A phenylalanine on a beta strand, with a tyrosine beside it and acidic residues nearby, was the landmark of this site on glycine cleavage system protein H from Gemmataceae.

Target sequence: MTEPRTFAMGKYLAVLPSELRYCKNHMWCRVGEEGIHTFGFTSYAVRLMRDVYFLEWRIDAGQHVAARQEIGFIETQKATSGLYAPLAGQVIQINPEVLQDPGLINVDCYGAGWLFQLRADPAETLTVDQYHAHLEAGWENTQRIIKAQMNKLGLEE

Starting minibinder, 88 residues: QTKAELVREAHDAILERYGDRMSPVLEVLARLGGMPASDESLEFLRELVDEIRRILEAEGEEPGEERMEMFKALNKVLNRFREEIKAQ

The predicted pose of the binder on its target:
């Protein structure tokens, strides 16, 4: 059994299961049979949002979506945000339990809190190591910008 | 809880927080409470939620406790309509 990866967000450790694939929009992908894959939010995304309490879909089962097409919106404690398709594909199912209770996302984001299934080509998804590196690059880039500004202002001695 | 009771709870939550700013929304919501649950009425309800979101975004409204309670009440209404449609 392979241990999950973790990513530190201050004192919080976001768990990243090693058996999943990942998308840069912070959705995980569980590869399934017949090209049908399940998607949900990673624990990194859930931590950023803190408390998801409302979700509306603008898609239905059977529809085709393009990559990055807006597919719904979400209300959370921290922000309101559009939701966008991680891949092009055909929507197969939307999780009816999450429609009933969006709080499932907060308590079981990798399990009962799954969002939708697409029939899609998963080739562009990331491994857990690639997703972890993607997360690290975001933090490193922010820190580099701050350090460069301090150097320009001559605050370093 | 009945559909009408849930619609009233959502209506009151919107009225308390937003008052006159949401008057057209409140009128539509009240009418939806008296309509049979159907794909058509559910779609009107979804469009109403989109209109609420547009109004709040245009006014720069940020997340907060009262906004959260309003959306939780709206979610209950949406789910009640879905349940009644499924029972047909």
């Amino acid at each position: 059994m392979t241990e999950p990866r973790t990513f530190a967000m201050g004192k919080y450790l976001a768990v990243l299961p090693s058996e999943l694939r990942y998308c840069k929009n912070h959705m995980w992908c569980r590869v399934g049979e017949e090209g049908i894959h399940t998607f949900g939010f990673t624990s990194y995304a859930v931590r950023l949002m803190r408390d998801v309490y409302f979700l509306e879909w603008r898609i239905d089962a059977g529809q085709h979506v393009a990559a990055r097409q807006e597919i719904g919106f979400i209300e959370t404690q921290k922000a309101t945000s559009g939701l966008y398709a991680p891949l092009a594909g055909q929507v197969i199912q939307i999780n009816p339990e999450v429609l009933q209770d969006p709080g499932l996302i907060n308590v079981d984001c990798y399990g009962a809190g799954w969002l939708f299934q697409l029939r899609a080509d998963p080739a562009e998804t990331l491994t857990v190591d690639q997703y972890h590196a993607h997360l690290e690059a975001g933090w490193e880039n922010t820190q580099r910008i701050i350090k460069a500004q301090m150097n320009k202002l001559g605050l370093e001695e | 809880q009945t559909k009408a009771e849930l619609v009233r709870e959502a209506h009151d939550a919107i009225l308390e927080r937003y008052g006159d700013r949401m008057s057209p929304v409140l009128e539509v919501l009240a009418r939806l409470g008296g309509m049979p649950a159907s794909d058509e009425s559910l779609e009107f309800l979804r469009e109403l939620v989109d209109e609420i979101r547009r109004i709040l975004e245009a006014e720069g409204e940020e997340p907060g406790e009262e906004r959260m309670e309003m959306f939780k009440a709206l979610n209950k209404v949406l789910n009640r309509f879905r349940e009644e449609i499924k029972a047909q």

The binder met that residue, target Phe54, and its surroundings with helices 3 and 4 and the loop between them. All structures and verdicts on binding here came from computation, not measurement.

## Mutant 1: S41A, L78R

Together, S41A and L78R were predicted to strengthen binding. Binder Leu78, on helix 4, had rested against target Phe54. Arginine kept that contact, reached target Leu99 and hydrogen-bonded to the backbone of target Leu55, though binder Arg67 and Asn79 each lost a hydrogen bond. Arginine's long stem can cover nonpolar surface while its tip finds a carbonyl, so it was the likelier contributor; binder position 41 had no stable contact. This mutant became the working design.

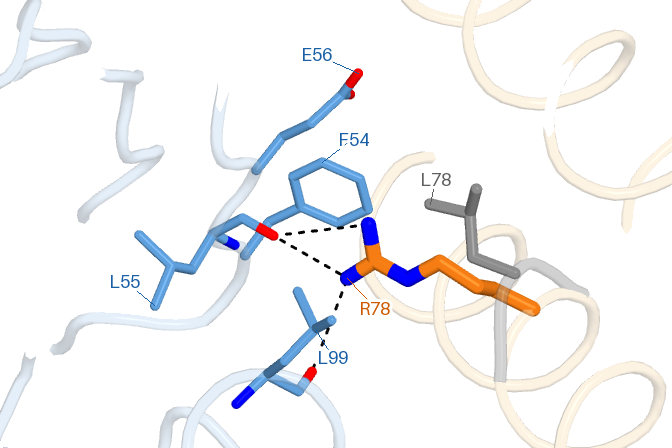
L78R beside target Phe54, Leu55, Glu56 and Leu99, with the old side chain gray, the new one orange and target residues blue. These views use one predicted model apiece and draw its polar contacts as dashes; the text goes by what most predictions agree on, which may be fewer bonds.

## Mutant 2: M68F, F71H

With M68F and F71H, predicted affinity fell sharply. On helix 4, binder Met68 had touched target Tyr53, while binder Phe71 lay against target Tyr53, Phe54 and Glu75. The mutant could not be placed reliably. The smaller, more polar histidine probably suited this aromatic patch poorly, though a rigid ring at 68 may also have interfered.

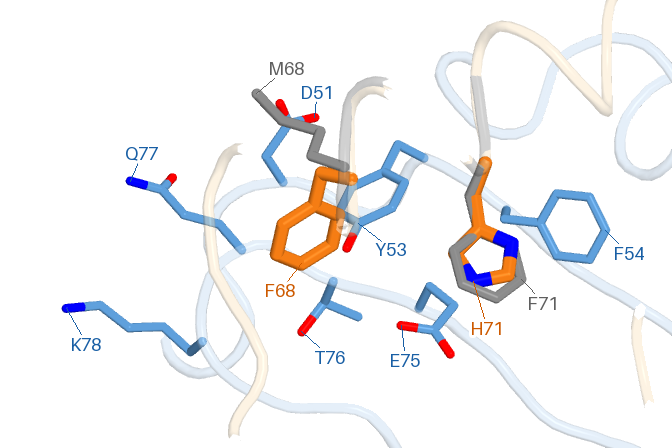
F71H and M68F laid onto the earlier pose, near target Asp51, Tyr53, Phe54 and Glu75.

## Mutant 3: R78V, N79D

The calculation strongly disfavored R78V with N79D. Binder Arg78 and Asn79 had hydrogen-bonded to the target backbone at Leu55 and Gln100, respectively. No trustworthy pose emerged, but neither new side chain normally donates a hydrogen bond, which may explain the loss.

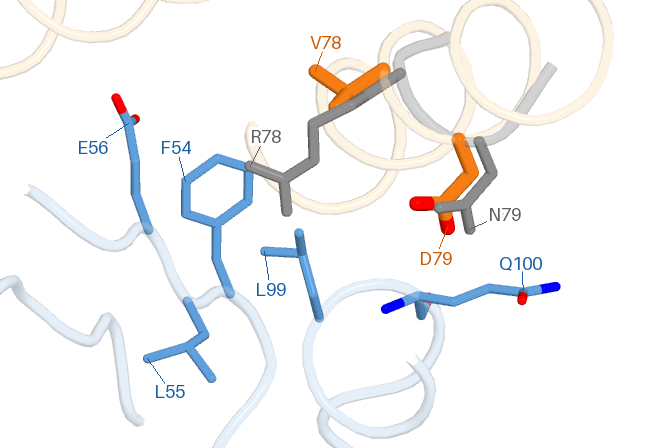
R78V and N79D laid onto the earlier pose, near target Phe54, Leu55, Leu99 and Gln100.

## Mutant 4: R67H, F71L

The R67H and F71L mutant scored far below the working design. Binder Arg67, on helix 4, had formed a salt bridge with target Glu75 and leaned on target Thr80. Histidine is shorter and mostly neutral, while leucine at 71 offers no flat ring to the target's aromatics. Either could have mattered, and the new pose was too uncertain to tell.

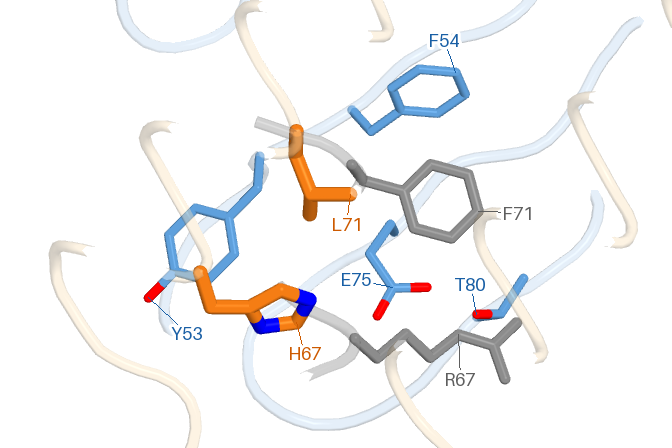
F71L and R67H with target Tyr53, Phe54, Glu75 and Thr80.

## Mutant 5: F71A, L74K

Combining F71A and L74K was predicted to weaken binding greatly. Alanine removed the binder's ring from target Tyr53 and Phe54, and lysine put a charge where binder Leu74 had grazed the latter. Lost nonpolar packing was a plausible cause, although there was no dependable pose to inspect.

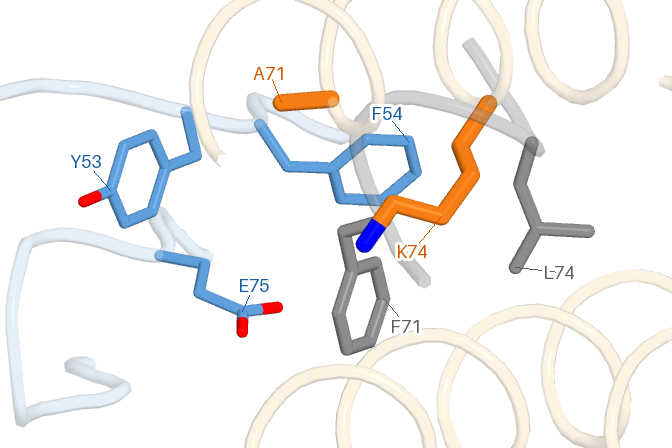
F71A and L74K with target Tyr53, Phe54 and Glu75.

## Mutant 6: M68K, R82Y

M68K with R82Y left predicted affinity essentially unchanged. Binder Lys68 kept methionine's contact with target Tyr53 and added a salt bridge to target Asp51, and binder Arg67 regained its hydrogen bond to target Thr80. Meanwhile, binder Lys72 lost its packing against target Tyr53, and Tyr82 gave up arginine's faint touch on target Leu99. Gains and losses may have cancelled, and the pair was not kept.

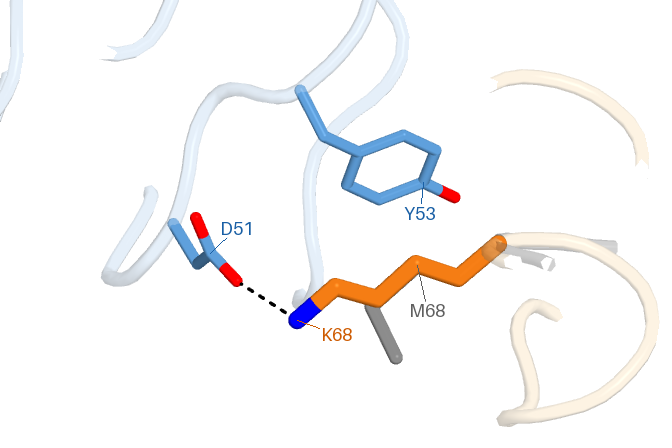
M68K with target Asp51 and Tyr53.

## Mutant 7: R46L, F71R

Predicted affinity dropped steeply with R46L and F71R. Binder Arg46, on helix 3, had made a salt bridge with target Glu56, which leucine cannot do. Arginine at 71 brought a charge to the position facing the target's aromatic pair. Both looked costly, but the calculation settled on no clear arrangement.

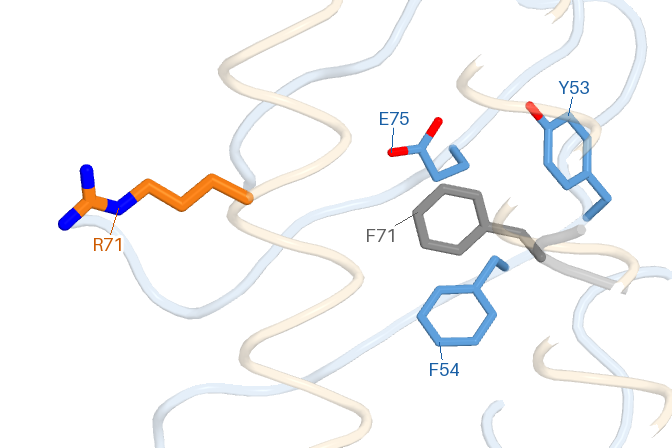
F71R laid onto the earlier pose, beside target Tyr53, Phe54 and Glu75.

## Mutant 8: D50Q, M68L

D50Q and M68L were predicted to diminish binding. Binder Asp50, on helix 3, had paired with target Arg58 despite lying near the like-charged target Glu56; glutamine only brushed target Glu75 and Thr80. Binder Leu68 met target Asp51 instead of Tyr53. The whole binder shifted, gaining some helix 3 packing but losing the bridge from its Arg46 to target Glu56. These charge pairs may have helped hold the helix in register.

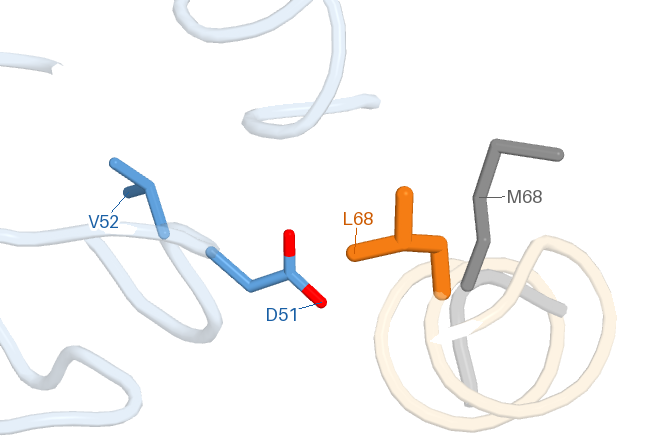
M68L near target Asp51 and Val52, with the old binder laid onto the new pose.

## Mutant 9: R46F, F71V

Pairing R46F with F71V was heavily disfavored by the calculation, and the binder's placement became uncertain. Phenylalanine at 46 could not replace the salt bridge to target Glu56, and valine at 71 was probably too short to span target Tyr53 and Phe54.

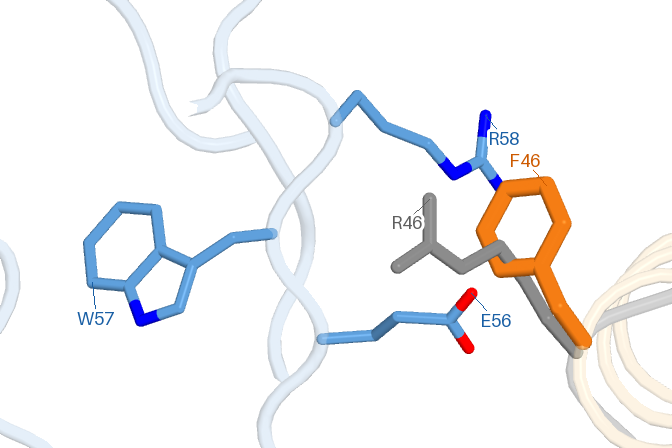
R46F laid onto the earlier pose, beside target Glu56, Trp57 and Arg58.

## Mutant 10: R78F, N79V

R78F plus N79V scored below the working design. Both new side chains were nonpolar, so neither could hydrogen-bond to the target backbone at Leu55 or Gln100. A ring at 78 might still have covered target Phe54, but without a reliable pose that remained a guess.

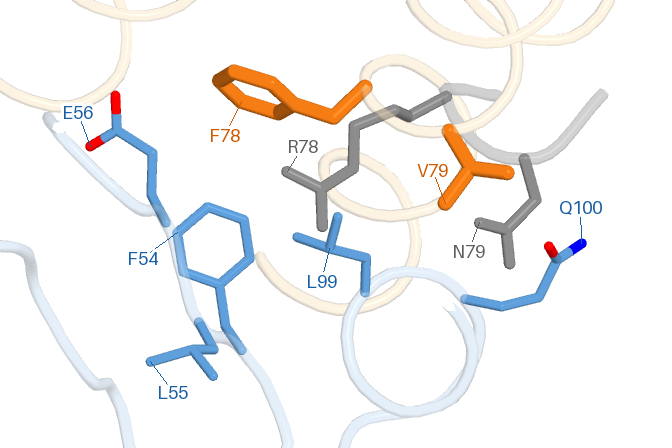
R78F and N79V with target Phe54, Leu55, Leu99 and Gln100.

## Mutant 11: F71I, L74A

A large fall in predicted affinity followed F71I and L74A. Both changes trimmed binder side chains facing target Phe54, and no convincing complex formed in the model. Isoleucine is thoroughly nonpolar, which suggested that position 71 needed shape as well as hydrophobicity.

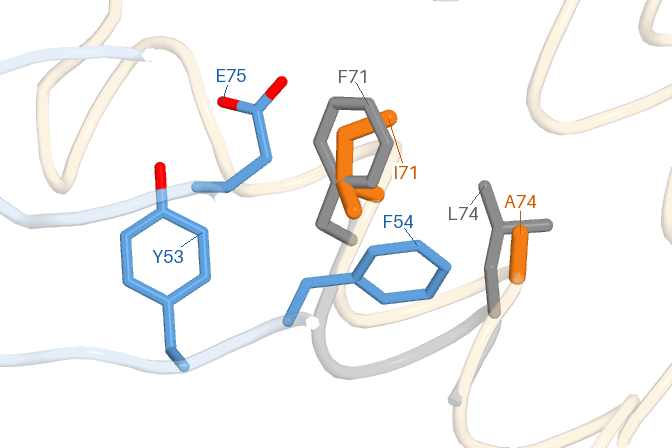
F71I and L74A laid onto the earlier pose, near target Tyr53, Phe54 and Glu75.

## Mutant 12: E57K, M68K

Predicted affinity rose with E57K and M68K. Binder Lys68 again laid its stem on target Tyr53 and paired its charge with target Asp51, while binder Lys72 again lost its packing. Position 57, on binder helix 3, had no lasting contact before or after. Since M68K had also appeared in the neutral mutant 6, contacts alone did not explain the gain; extra positive charge may have suited this acidic site. Both changes joined the working design.

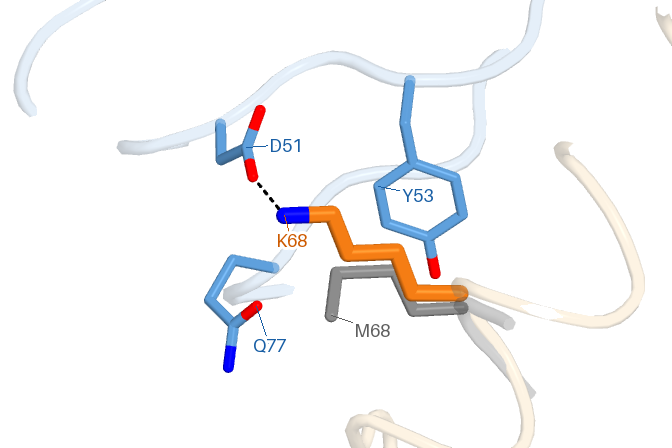
M68K with target Asp51, Tyr53 and Gln77.

## Mutant 13: R53W, P63T

R53W and P63T were predicted to weaken binding severely. Binder Arg53, on helix 3, had lain against target Phe73, close to the like-charged target Arg58, and the binder's loop residue Pro63 had rested on target Lys78 and Ala79. The new pose was unresolved. Tryptophan's bulk or a looser loop may have outweighed any relief from repulsion.

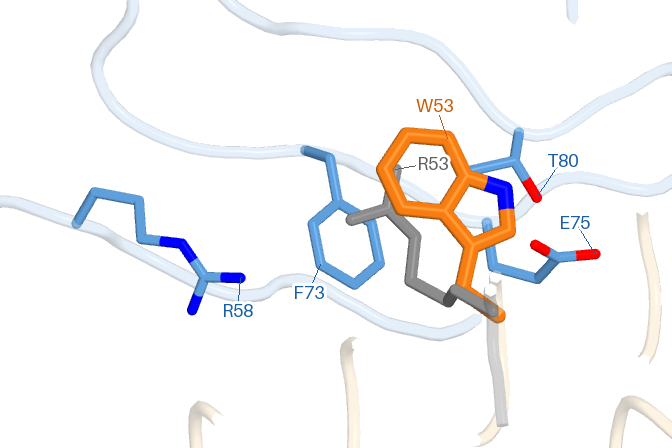
R53W with target Arg58, Phe73, Glu75 and Thr80.

## Mutant 14: D20N, N75L

D20N with N75L was predicted to boost binding greatly. Binder Asn75, on helix 4, had touched target Phe54 and hydrogen-bonded to the backbone of target Gln100. Leucine traded that bond for packing against both Phe54 and Pro102 of the target, and binder Arg78 gained a hydrogen bond to the backbone of target Leu99. Filling this nonpolar gap was the likely cause, since position 20, on binder helix 2, made no stable contact. Both changes were carried forward.

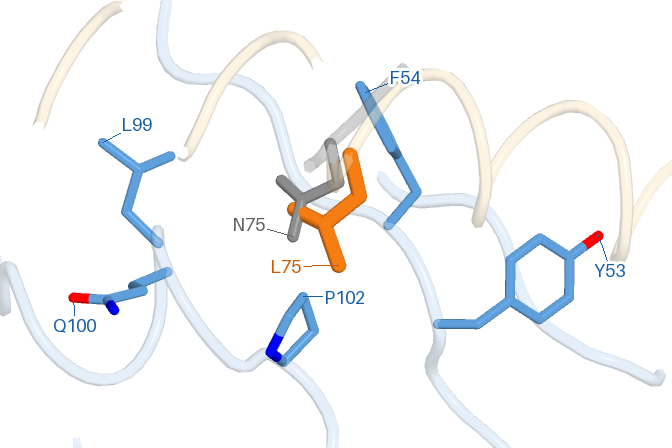
N75L with target Tyr53, Phe54, Leu99, Gln100 and Pro102.

## Mutant 15: L75N, R78Q

The mutant carrying L75N and R78Q scored far below the working design. Binder Asn75 recovered its backbone bond but lost target Pro102. Binder Gln78 still touched target Phe54, yet made only a hydrogen bond to target Glu56, where arginine had by now formed a salt bridge. It also lost arginine's contacts with target Leu55 and Leu99. Both changes probably contributed.

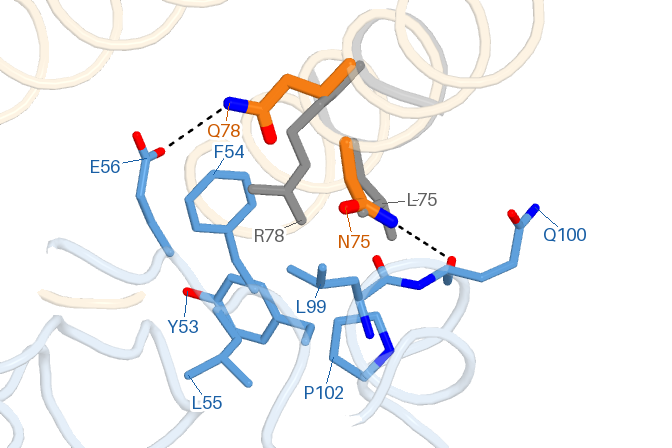
L75N and R78Q with target Phe54, Leu55, Glu56, Leu99 and Pro102.

## Mutant 16: P63R, K72Q

The calculation disfavored P63R with K72Q. Binder Arg63 found no steady partner where proline had fitted against target Lys78 and Ala79, and binder Gln72 lost a glancing contact with target Tyr53. A salt bridge from binder Arg53 to target Glu75 also disappeared. Compact, rigid proline may have kept the loop seated.

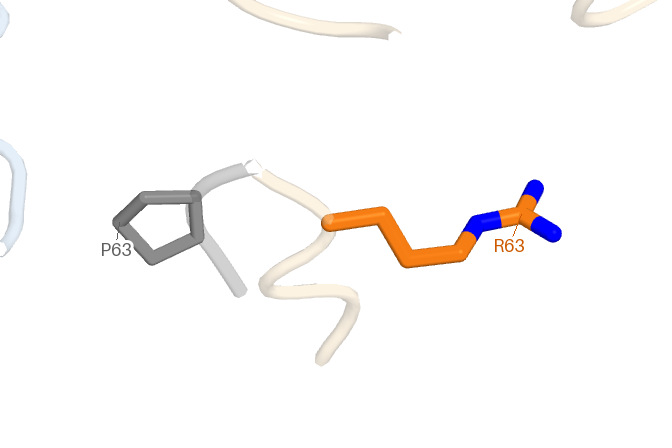
P63R with the old binder laid onto the new pose and no target residue close enough to draw.

## The resulting design

The best design was mutant 14, which carried D20N, S41A, E57K, M68K, N75L and L78R. It scored far above the start, with a confidently predicted interface.

Final sequence: QTKAELVREAHDAILERYGNRMSPVLEVLARLGGMPASDEALEFLRELVDEIRRILKAEGEEPGEERKEMFKALLKVRNRFREEIKAQ

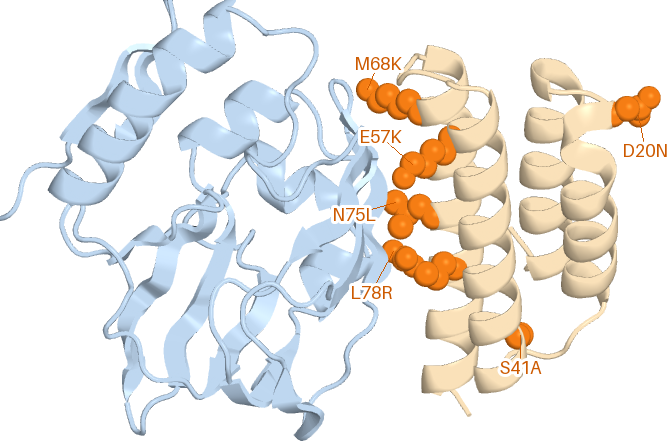
The final complex, with the target pale blue, the binder pale orange and side chains that differ from the start as orange spheres.

The predictions favored nonpolar cover for target Tyr53, Phe54, Phe73 and Pro102, supplied by binder Phe71, Leu75 and Val49. Around it, they favored complementary charges: binder Arg46 and Arg78 at target Glu56, binder Arg53 and Arg67 at target Glu75, binder Lys68 at target Asp51, and binder Asp50 at target Arg58. Hydrogen-bond donors at binder positions 78 and 79 held the target backbone, and proline suited position 63.

They disfavored every mutant that replaced binder Phe71, Arg78 or Pro63, or neutralized a salt-bridging side chain. Those changes always came paired with another, so individual blame remained an inference, but giving up the Phe71 ring was the most repeated warning.